The target was a sigma-70 family RNA polymerase sigma factor from Chloroflexota.

Target sequence: MLESIETKIRSEAEFLRQLKNQDEQAWSILTTEYGTKIYNYLRHRLPSPQDIEDVLSETLLAAVRSIPTFDGNVTLTTFLFSLANRKIADFWRRQQTTSELPETLMDASLSSDSMEFQEILQKLRPNHLQVLLMRYHVGLGVDEIAKVLGVSYKSTESLLSRARLELRKALDNARVRDV

Starting minibinder sequence: MKLKEIIKAYEKGESKEELMKKFKEFVEQNPEKIKIVSFRLLEYFEKKNKEDLEDAVLKFLFNYNINR

Backbone model:
Amino acid sequence: MLESIETKIRSEAEFLRQLKNQDEQAWSILTTEYGTKIYNYLRHRLPSPQDIEDVLSETLLAAVRSIPTFDGNVTLTTFLFSLANRKIADFWRRQQTTSELPETLMDASLSSDSMEFQEILQKLRPNHLQVLLMRYHVGLGVDEIAKVLGVSYKSTESLLSRARLELRKALDNARVRDV
Amino acid sequence: MKLKEIIKAYEKGESKEELMKKFKEFVEQNPEKIKIVSFRLLEYFEKKNKEDLEDAVLKFLFNYNINR
Repeated sequence: MLESIETKIRSEAEFLRQLKNQDEQAWSILTTEYGTKIYNYLRHRLPSPQDIEDVLSETLLAAVRSIPTFDGNVTLTTFLFSLANRKIADFWRRQQTTSELPETLMDASLSSDSMEFQEILQKLRPNHLQVLLMRYHVGLGVDEIAKVLGVSYKSTESLLSRARLELRKALDNARVRDV
Repeated sequence: MKLKEIIKAYEKGESKEELMKKFKEFVEQNPEKIKIVSFRLLEYFEKKNKEDLEDAVLKFLFNYNINR
């Protein structure tokens, strides 16, 4: 049961030390627990289950390679989602050479209830969706998002303000269409 | 049960926790109305410059839909 493994984790700093020391249980927790968080983030950013699985694998592989030298200046969550965002950007860069982007983003993997809100999210500008998910789904603070994006705190606040406005307008438009 | 009850609770000075409890209860009773209620609350709290309440509504909205 995953509960017994999770109860052995005392702090994020201790968990990071275990990962750096090649502790097998710590790496199992990372791939299951953090992998699930990354998966749920990716399902809003990528068009198909196969793309989600591919980018998740790329993200986790990047984590295996990067954690030994990760200096801990940001939280492990912030670090992992920086990696995920990089792999998402790589994915979309590769897709711009094909004819099927981005209409495949709304593929059949969505449930009916999730699909309606997911459809709203998929219509947002990609950078607005990214910052909203980091803030409200992943739970990063504004300062952490600024570090992930490589921009100032003030620029991050401005981006969030604009992203919230776009979402509010999209919620209003979806209300009308639901009638 | 009504959006106006949430607004009245805010105007009476009820805490963020109490307001979010009412919002959660409303959504549980009226799940089809989550988008319109969220829109109205976000619009209202934005006009009042209550970013912490906007954040609370958004955190609920994302958790309600993403975890389902």

All structures, and all gains, losses and neutral effects reported here, were computed rather than measured.

## Round 1: N67G

Summary for N67G: a neutral change in predicted binding. Binder N67, in a loop at the C-terminus, had no stable contact with the target, and glycine only grazed target H137. The asparagine side chain appeared dispensable in this design, and the swap was not kept.

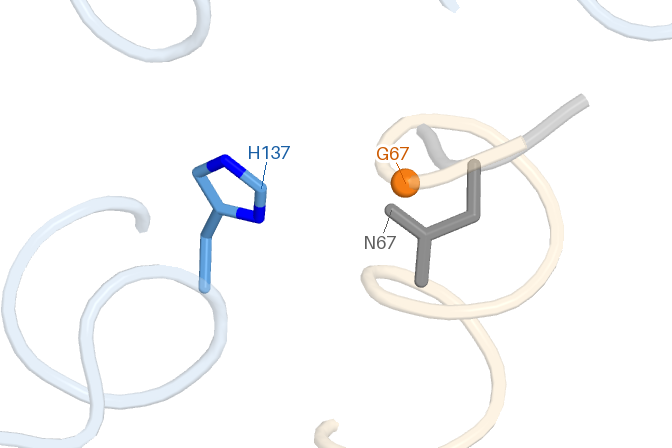
The N67G swap beside target H137, with the old side chain in gray, the new one in orange and the target in blue. The close-ups each come from a single predicted structure, whose polar contacts are dashed; the text follows the consensus of the predictions, so the two can differ.

## Round 2: L3V

Should the binder carry L3V, its affinity was predicted to hold steady. Position 3 lay in the binder's first helix, where neither leucine nor the smaller valine engaged the target consistently. The starting sequence remained the best design so far.

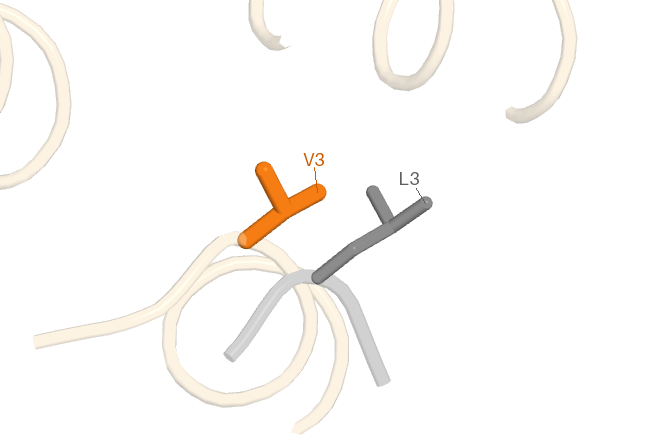
The L3V swap, with no target residue near enough to be drawn.

## Round 3: L61E

When L61E was applied, predicted binding went down sharply. L61, in binder helix 4, had rested against the aromatic ring of target F117. With glutamate there, the binder could not be placed reliably on the target. A carboxylate is costly to remove from water and probably made a poor partner for this nonpolar surface. Leucine was retained.

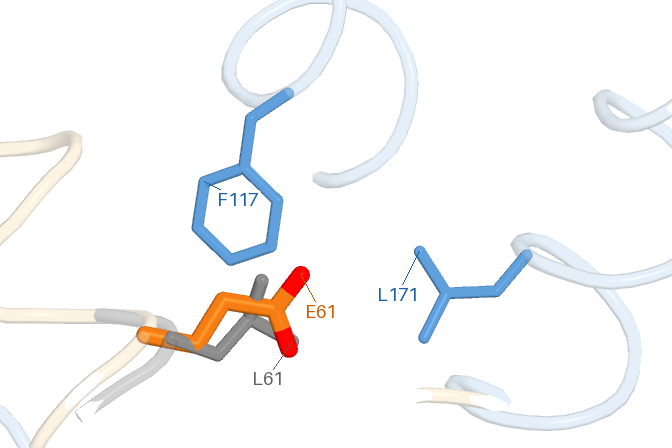
The L61E swap with target F117 and L171.

## Round 4: F62Y

Summary for F62Y: a large predicted setback. F62, in binder helix 4, had nestled among target F117, L121, L132, L133, Y136 and L167. Tyrosine adds only a hydroxyl, yet no dependable bound arrangement emerged. This largely hydrophobic pocket may have offered the hydroxyl neither room nor a hydrogen-bonding partner. The swap was discarded.

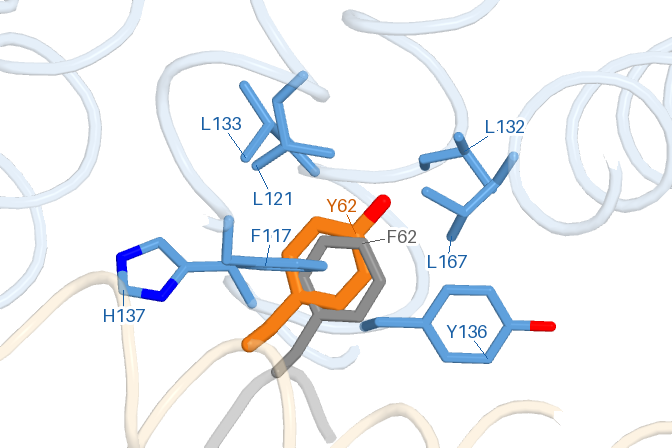
The F62Y swap amid target F117, L121, L132, L133, Y136, H137 and L167.

## Round 5: F39A

With F39A in the binder, affinity was predicted to rise. F39, in binder helix 3, had lain across target R168 and D172, whereas alanine touched L171. Binder E43 also came to rest against R168, although this put it near the like charge of D172. Removing the bulky ring may have let helix 3 settle more comfortably against the target helix, with a methyl group sufficient to meet L171. The F39A variant became the best design so far.

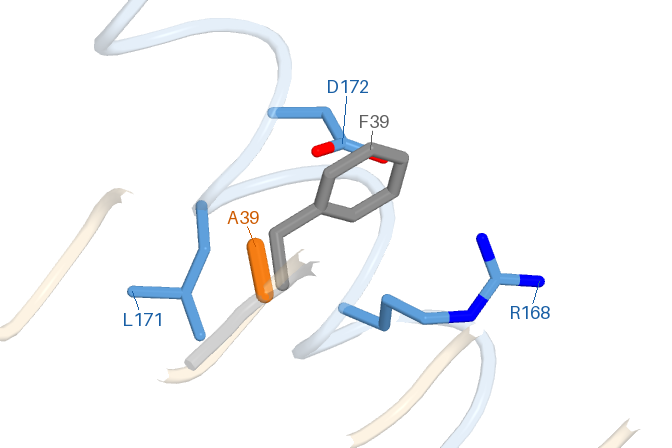
The F39A swap with target R168, L171 and D172.

## Round 6: R40K

When R40K was applied, predicted binding stayed flat. In the best design so far, R40 of helix 3 formed a salt bridge with target D172 but also sat near the positive R175. Lysine only brushed D172, and the unfavorable proximity of binder E43 to D172 disappeared. These changes may have offset each other, or a positive charge in the vicinity may have been enough. Arginine stayed.

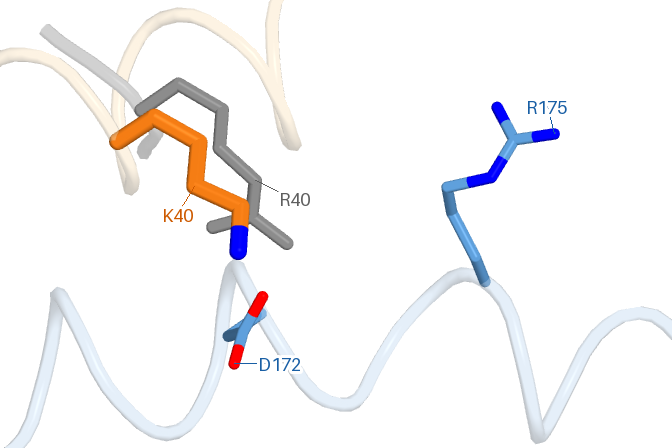
The R40K swap with target D172 and R175.

## Round 7: A39I

Summary for A39I: a large setback in predicted binding. Isoleucine preserved alanine's contact with target L171 and reached R175 as well. Elsewhere on the binder, E43 lost its contact with R168, and K35 traded a salt bridge with target E116 for a hydrogen bond to the M115 backbone. Since alanine had now outperformed both phenylalanine and isoleucine, position 39 seemed to favor a small side chain that allowed the helices to approach closely. Alanine was retained.

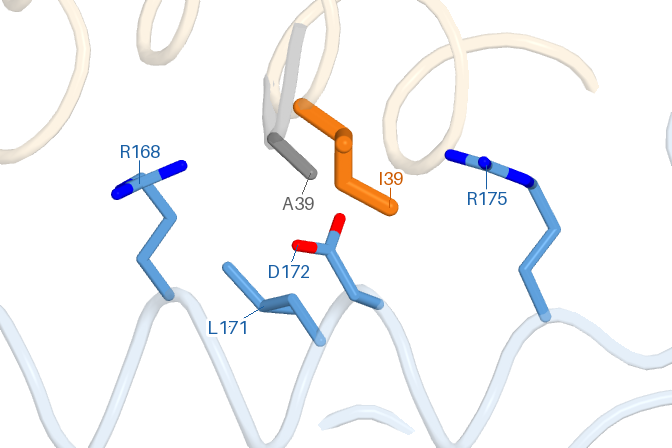
The A39I swap with target R168, L171, D172 and R175.

## Round 8: I36V

Should the binder carry I36V, its affinity was expected to remain about the same. I36, in helix 3, had leaned on target R175, while valine met V176 and V179 instead. Both side chains are branched and nonpolar, and one contact near the target's C-terminus apparently served as well as the other. The swap was not adopted.

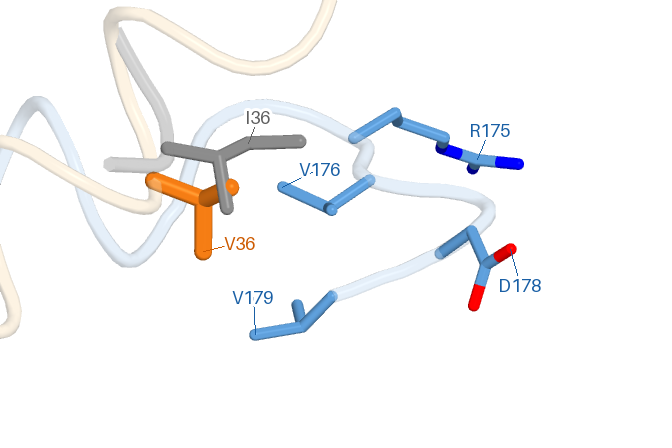
The I36V swap with target R175, V176, D178 and V179.

## Round 9: L61V

Applying L61V left predicted binding essentially level. In the best design so far, L61 touched target F117 and L171, and the shorter valine reached only F117. Binder E54 and D55 meanwhile gained salt bridges with target R164, which may have compensated. Unlike glutamate, valine kept the surface facing F117 nonpolar, a plausible reason for its being tolerated. Leucine remained in place.

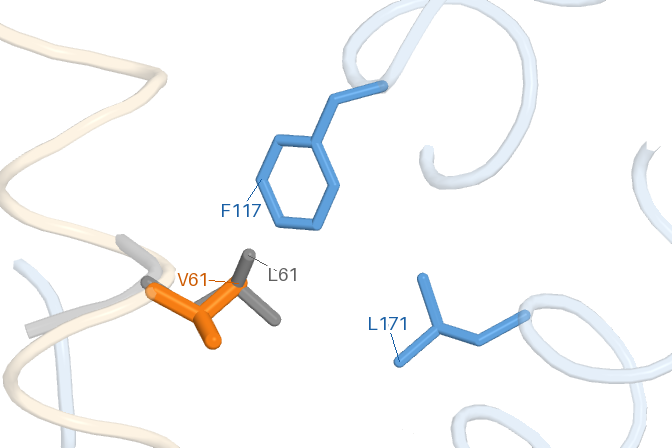
The L61V swap with target F117 and L171.

## Round 10: L61R

Summary for L61R: a severe predicted setback. Arginine still touched target F117 and formed a salt bridge with D113, but gave up L171. Binder K35 gained a salt bridge with D178, and N63 a hydrogen bond to the Y136 backbone. However, K35 and A39 both lost contact with target L171, and binder L42 parted from R168. The new polar links evidently did not repay the lost packing. Taken with the glutamate and valine results, this suggested that position 61 needed a hydrophobic residue and tolerated neither charge. The swap was rejected.

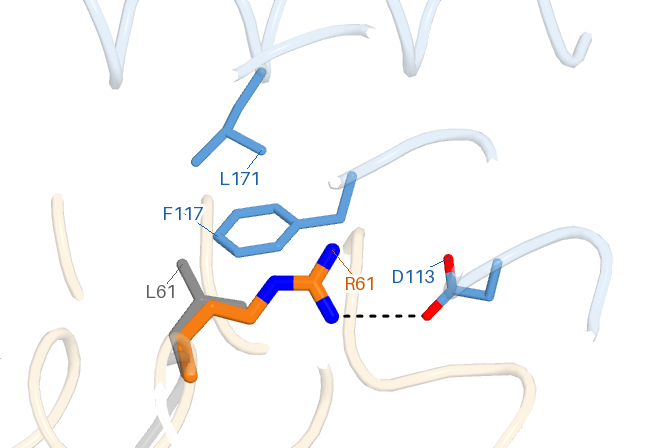
The L61R swap with target D113, F117 and L171.

## Round 11: E43K

With E43K in the binder, affinity was predicted to hold steady. E43, in helix 3, had lain against target R168 and close to the negative D172. Lysine kept the R168 contact and removed that like-charge pairing, while binder E51 and E54 gained packing and a salt bridge, respectively, with target R164. Tolerance of a charge reversal suggested that the side chain's aliphatic portion mattered more than its tip. Glutamate was left in place.

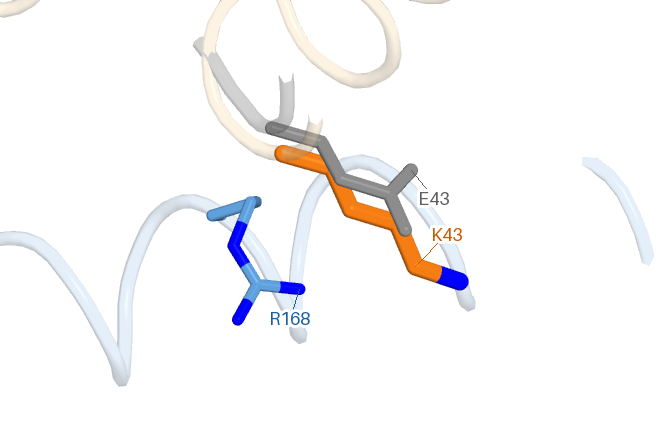
The E43K swap with target R168.

## Round 12: R40L

When R40L was applied, predicted binding went down. Leucine avoided arginine's proximity to target R175, but it forfeited the D172 salt bridge and found no lasting contact of its own. Because lysine had been tolerated with little direct contact, the likelier requirement was a positive, or at least polar, side chain near D172 rather than that particular salt bridge. Arginine was retained.

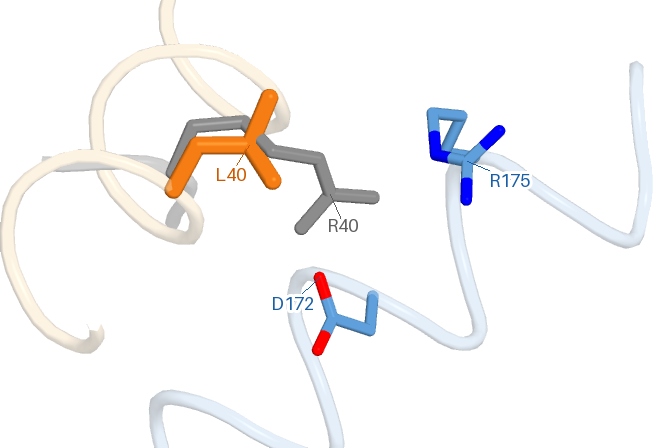
The R40L swap with target D172 and R175.

## Round 13: L42Y

Summary for L42Y: a large setback in predicted affinity. Position 42, in helix 3, lay against target R168 as either leucine or tyrosine, but binder E51 lost its salt bridge with R164. The larger ring may have crowded this part of the interface, although the contacts did not clearly explain so large a drop. The swap was discarded.

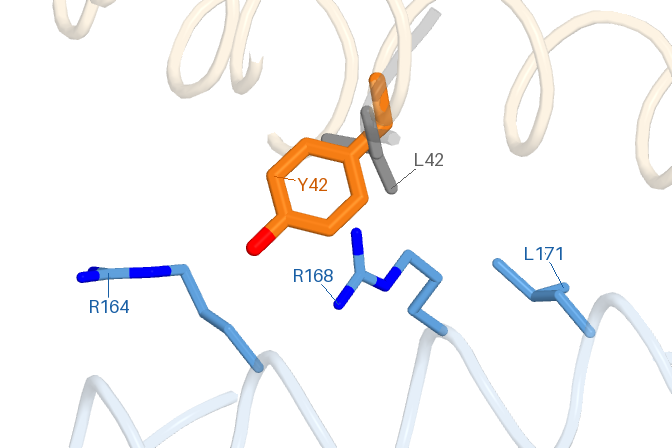
The L42Y swap with target R164, R168 and L171.

## Round 14: L58I

Should the binder carry L58I, its affinity was expected to rise. L58, in helix 4, had sat against target Y136 and R164, and isoleucine kept these contacts while also reaching L167. Binder D55 gained a salt bridge with R164, and F62 exchanged L133 for H137. In helix 3, K35 traded its E116 salt bridge for a hydrogen bond to the M115 backbone, and E43 no longer sat near D172.

Moving the branch point probably gave a closer hydrophobic fit at the same side-chain volume, though the neighboring adjustments may have contributed. L58I was carried forward with F39A as the best design so far.

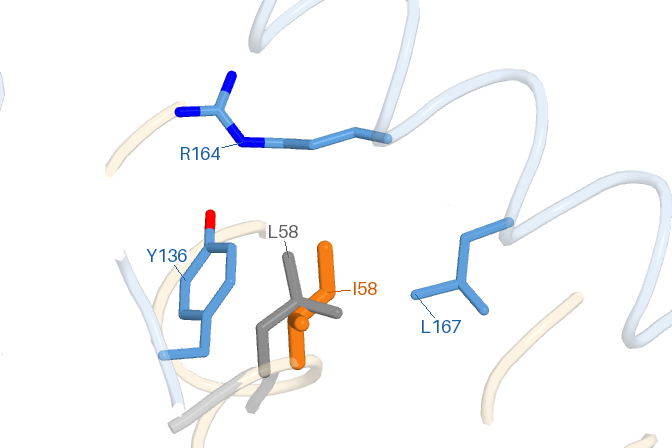
The L58I swap with target Y136, R164 and L167.

## Round 15: I58D

When I58D was applied, predicted binding fell steeply. Aspartate still touched target Y136 and R164 and formed salt bridges with R164 and R168, but it lost L167, and the binder shifted on the target. Binder E54 gained a salt bridge with R168, K59 met Y136, and F62 regained L133. In helix 3, K35 lost its hold on M115 and L171, and I36 left R175. Despite the nearby arginines, position 58 appeared to need nonpolar bulk, for which ion pairs were a poor substitute. Isoleucine was retained.

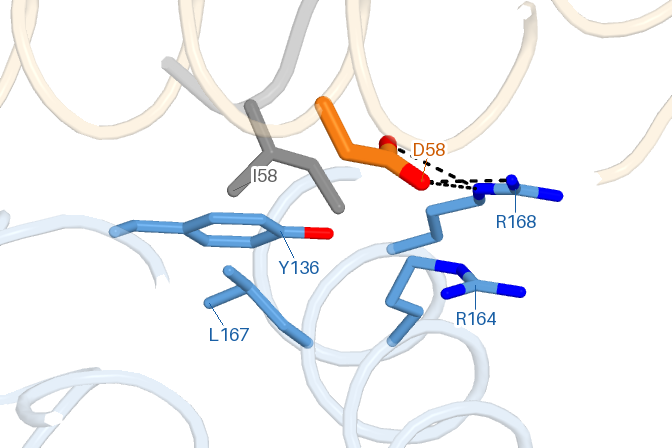
The I58D swap with target Y136, R164, L167 and R168.

## Round 16: K35M

Summary for K35M: a predicted neutral change. K35, in helix 3, had hydrogen-bonded to the backbone of target M115, in a loop, while lying along I120, L171 and A174. Methionine gave up the hydrogen bond and A174, kept I120 and L171, and added F117. Binder K59 also met Y136, and R40 was no longer close to R175. A long, flexible side chain against this nonpolar patch seemed sufficient with or without a charge. The swap was not kept.

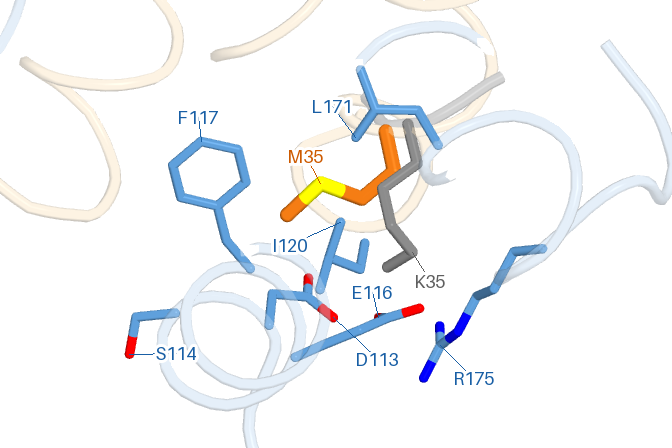
The K35M swap with target D113, S114, E116, F117, I120, L171 and R175.

## Final design and target preferences

The best design overall combined F39A and L58I. Its predicted binding was far better than that of the starting sequence, and its interface was modelled with confidence.

Final sequence: MKLKEIIKAYEKGESKEELMKKFKEFVEQNPEKIKIVSARLLEYFEKKNKEDLEDAVIKFLFNYNINR

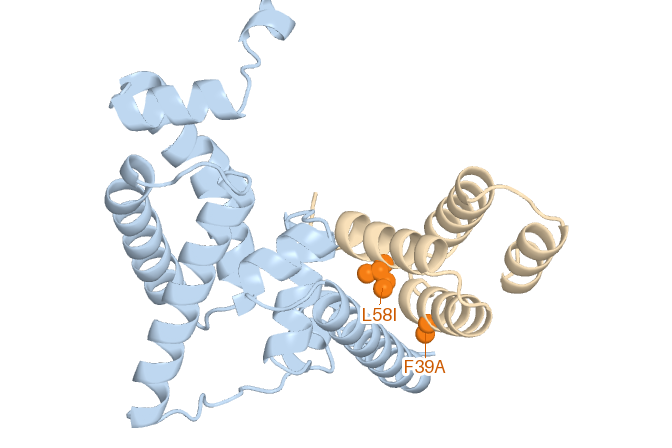
The final complex, with the target in pale blue, the binder in pale orange and the side chains that differ from the start as orange spheres.

The predictions favored a hydrophobic center on binder helix 4: phenylalanine at 62 in the pocket lined by target F117, L121, L132 and Y136, leucine or valine at 61 against F117, and isoleucine at 58 against Y136, R164 and L167. Around it, binder E46, E51 and D55 paired with target R168, R164 and R135, and I66 lay against a patch including H44, F117 and H137, although these binder positions were never varied.

On helix 3, the predictions favored alanine at 39 against target L171, leucine at 42 against R168, and arginine or lysine at 40 near D172. There was more latitude at 35 (lysine or methionine), 36 (isoleucine or valine) and 43 (glutamate or lysine). They disfavored a hydroxyl on the ring at 62, bulk at 39, tyrosine at 42 and leucine at 40, as well as aspartate at 58 or either charge at 61, even where new salt bridges formed.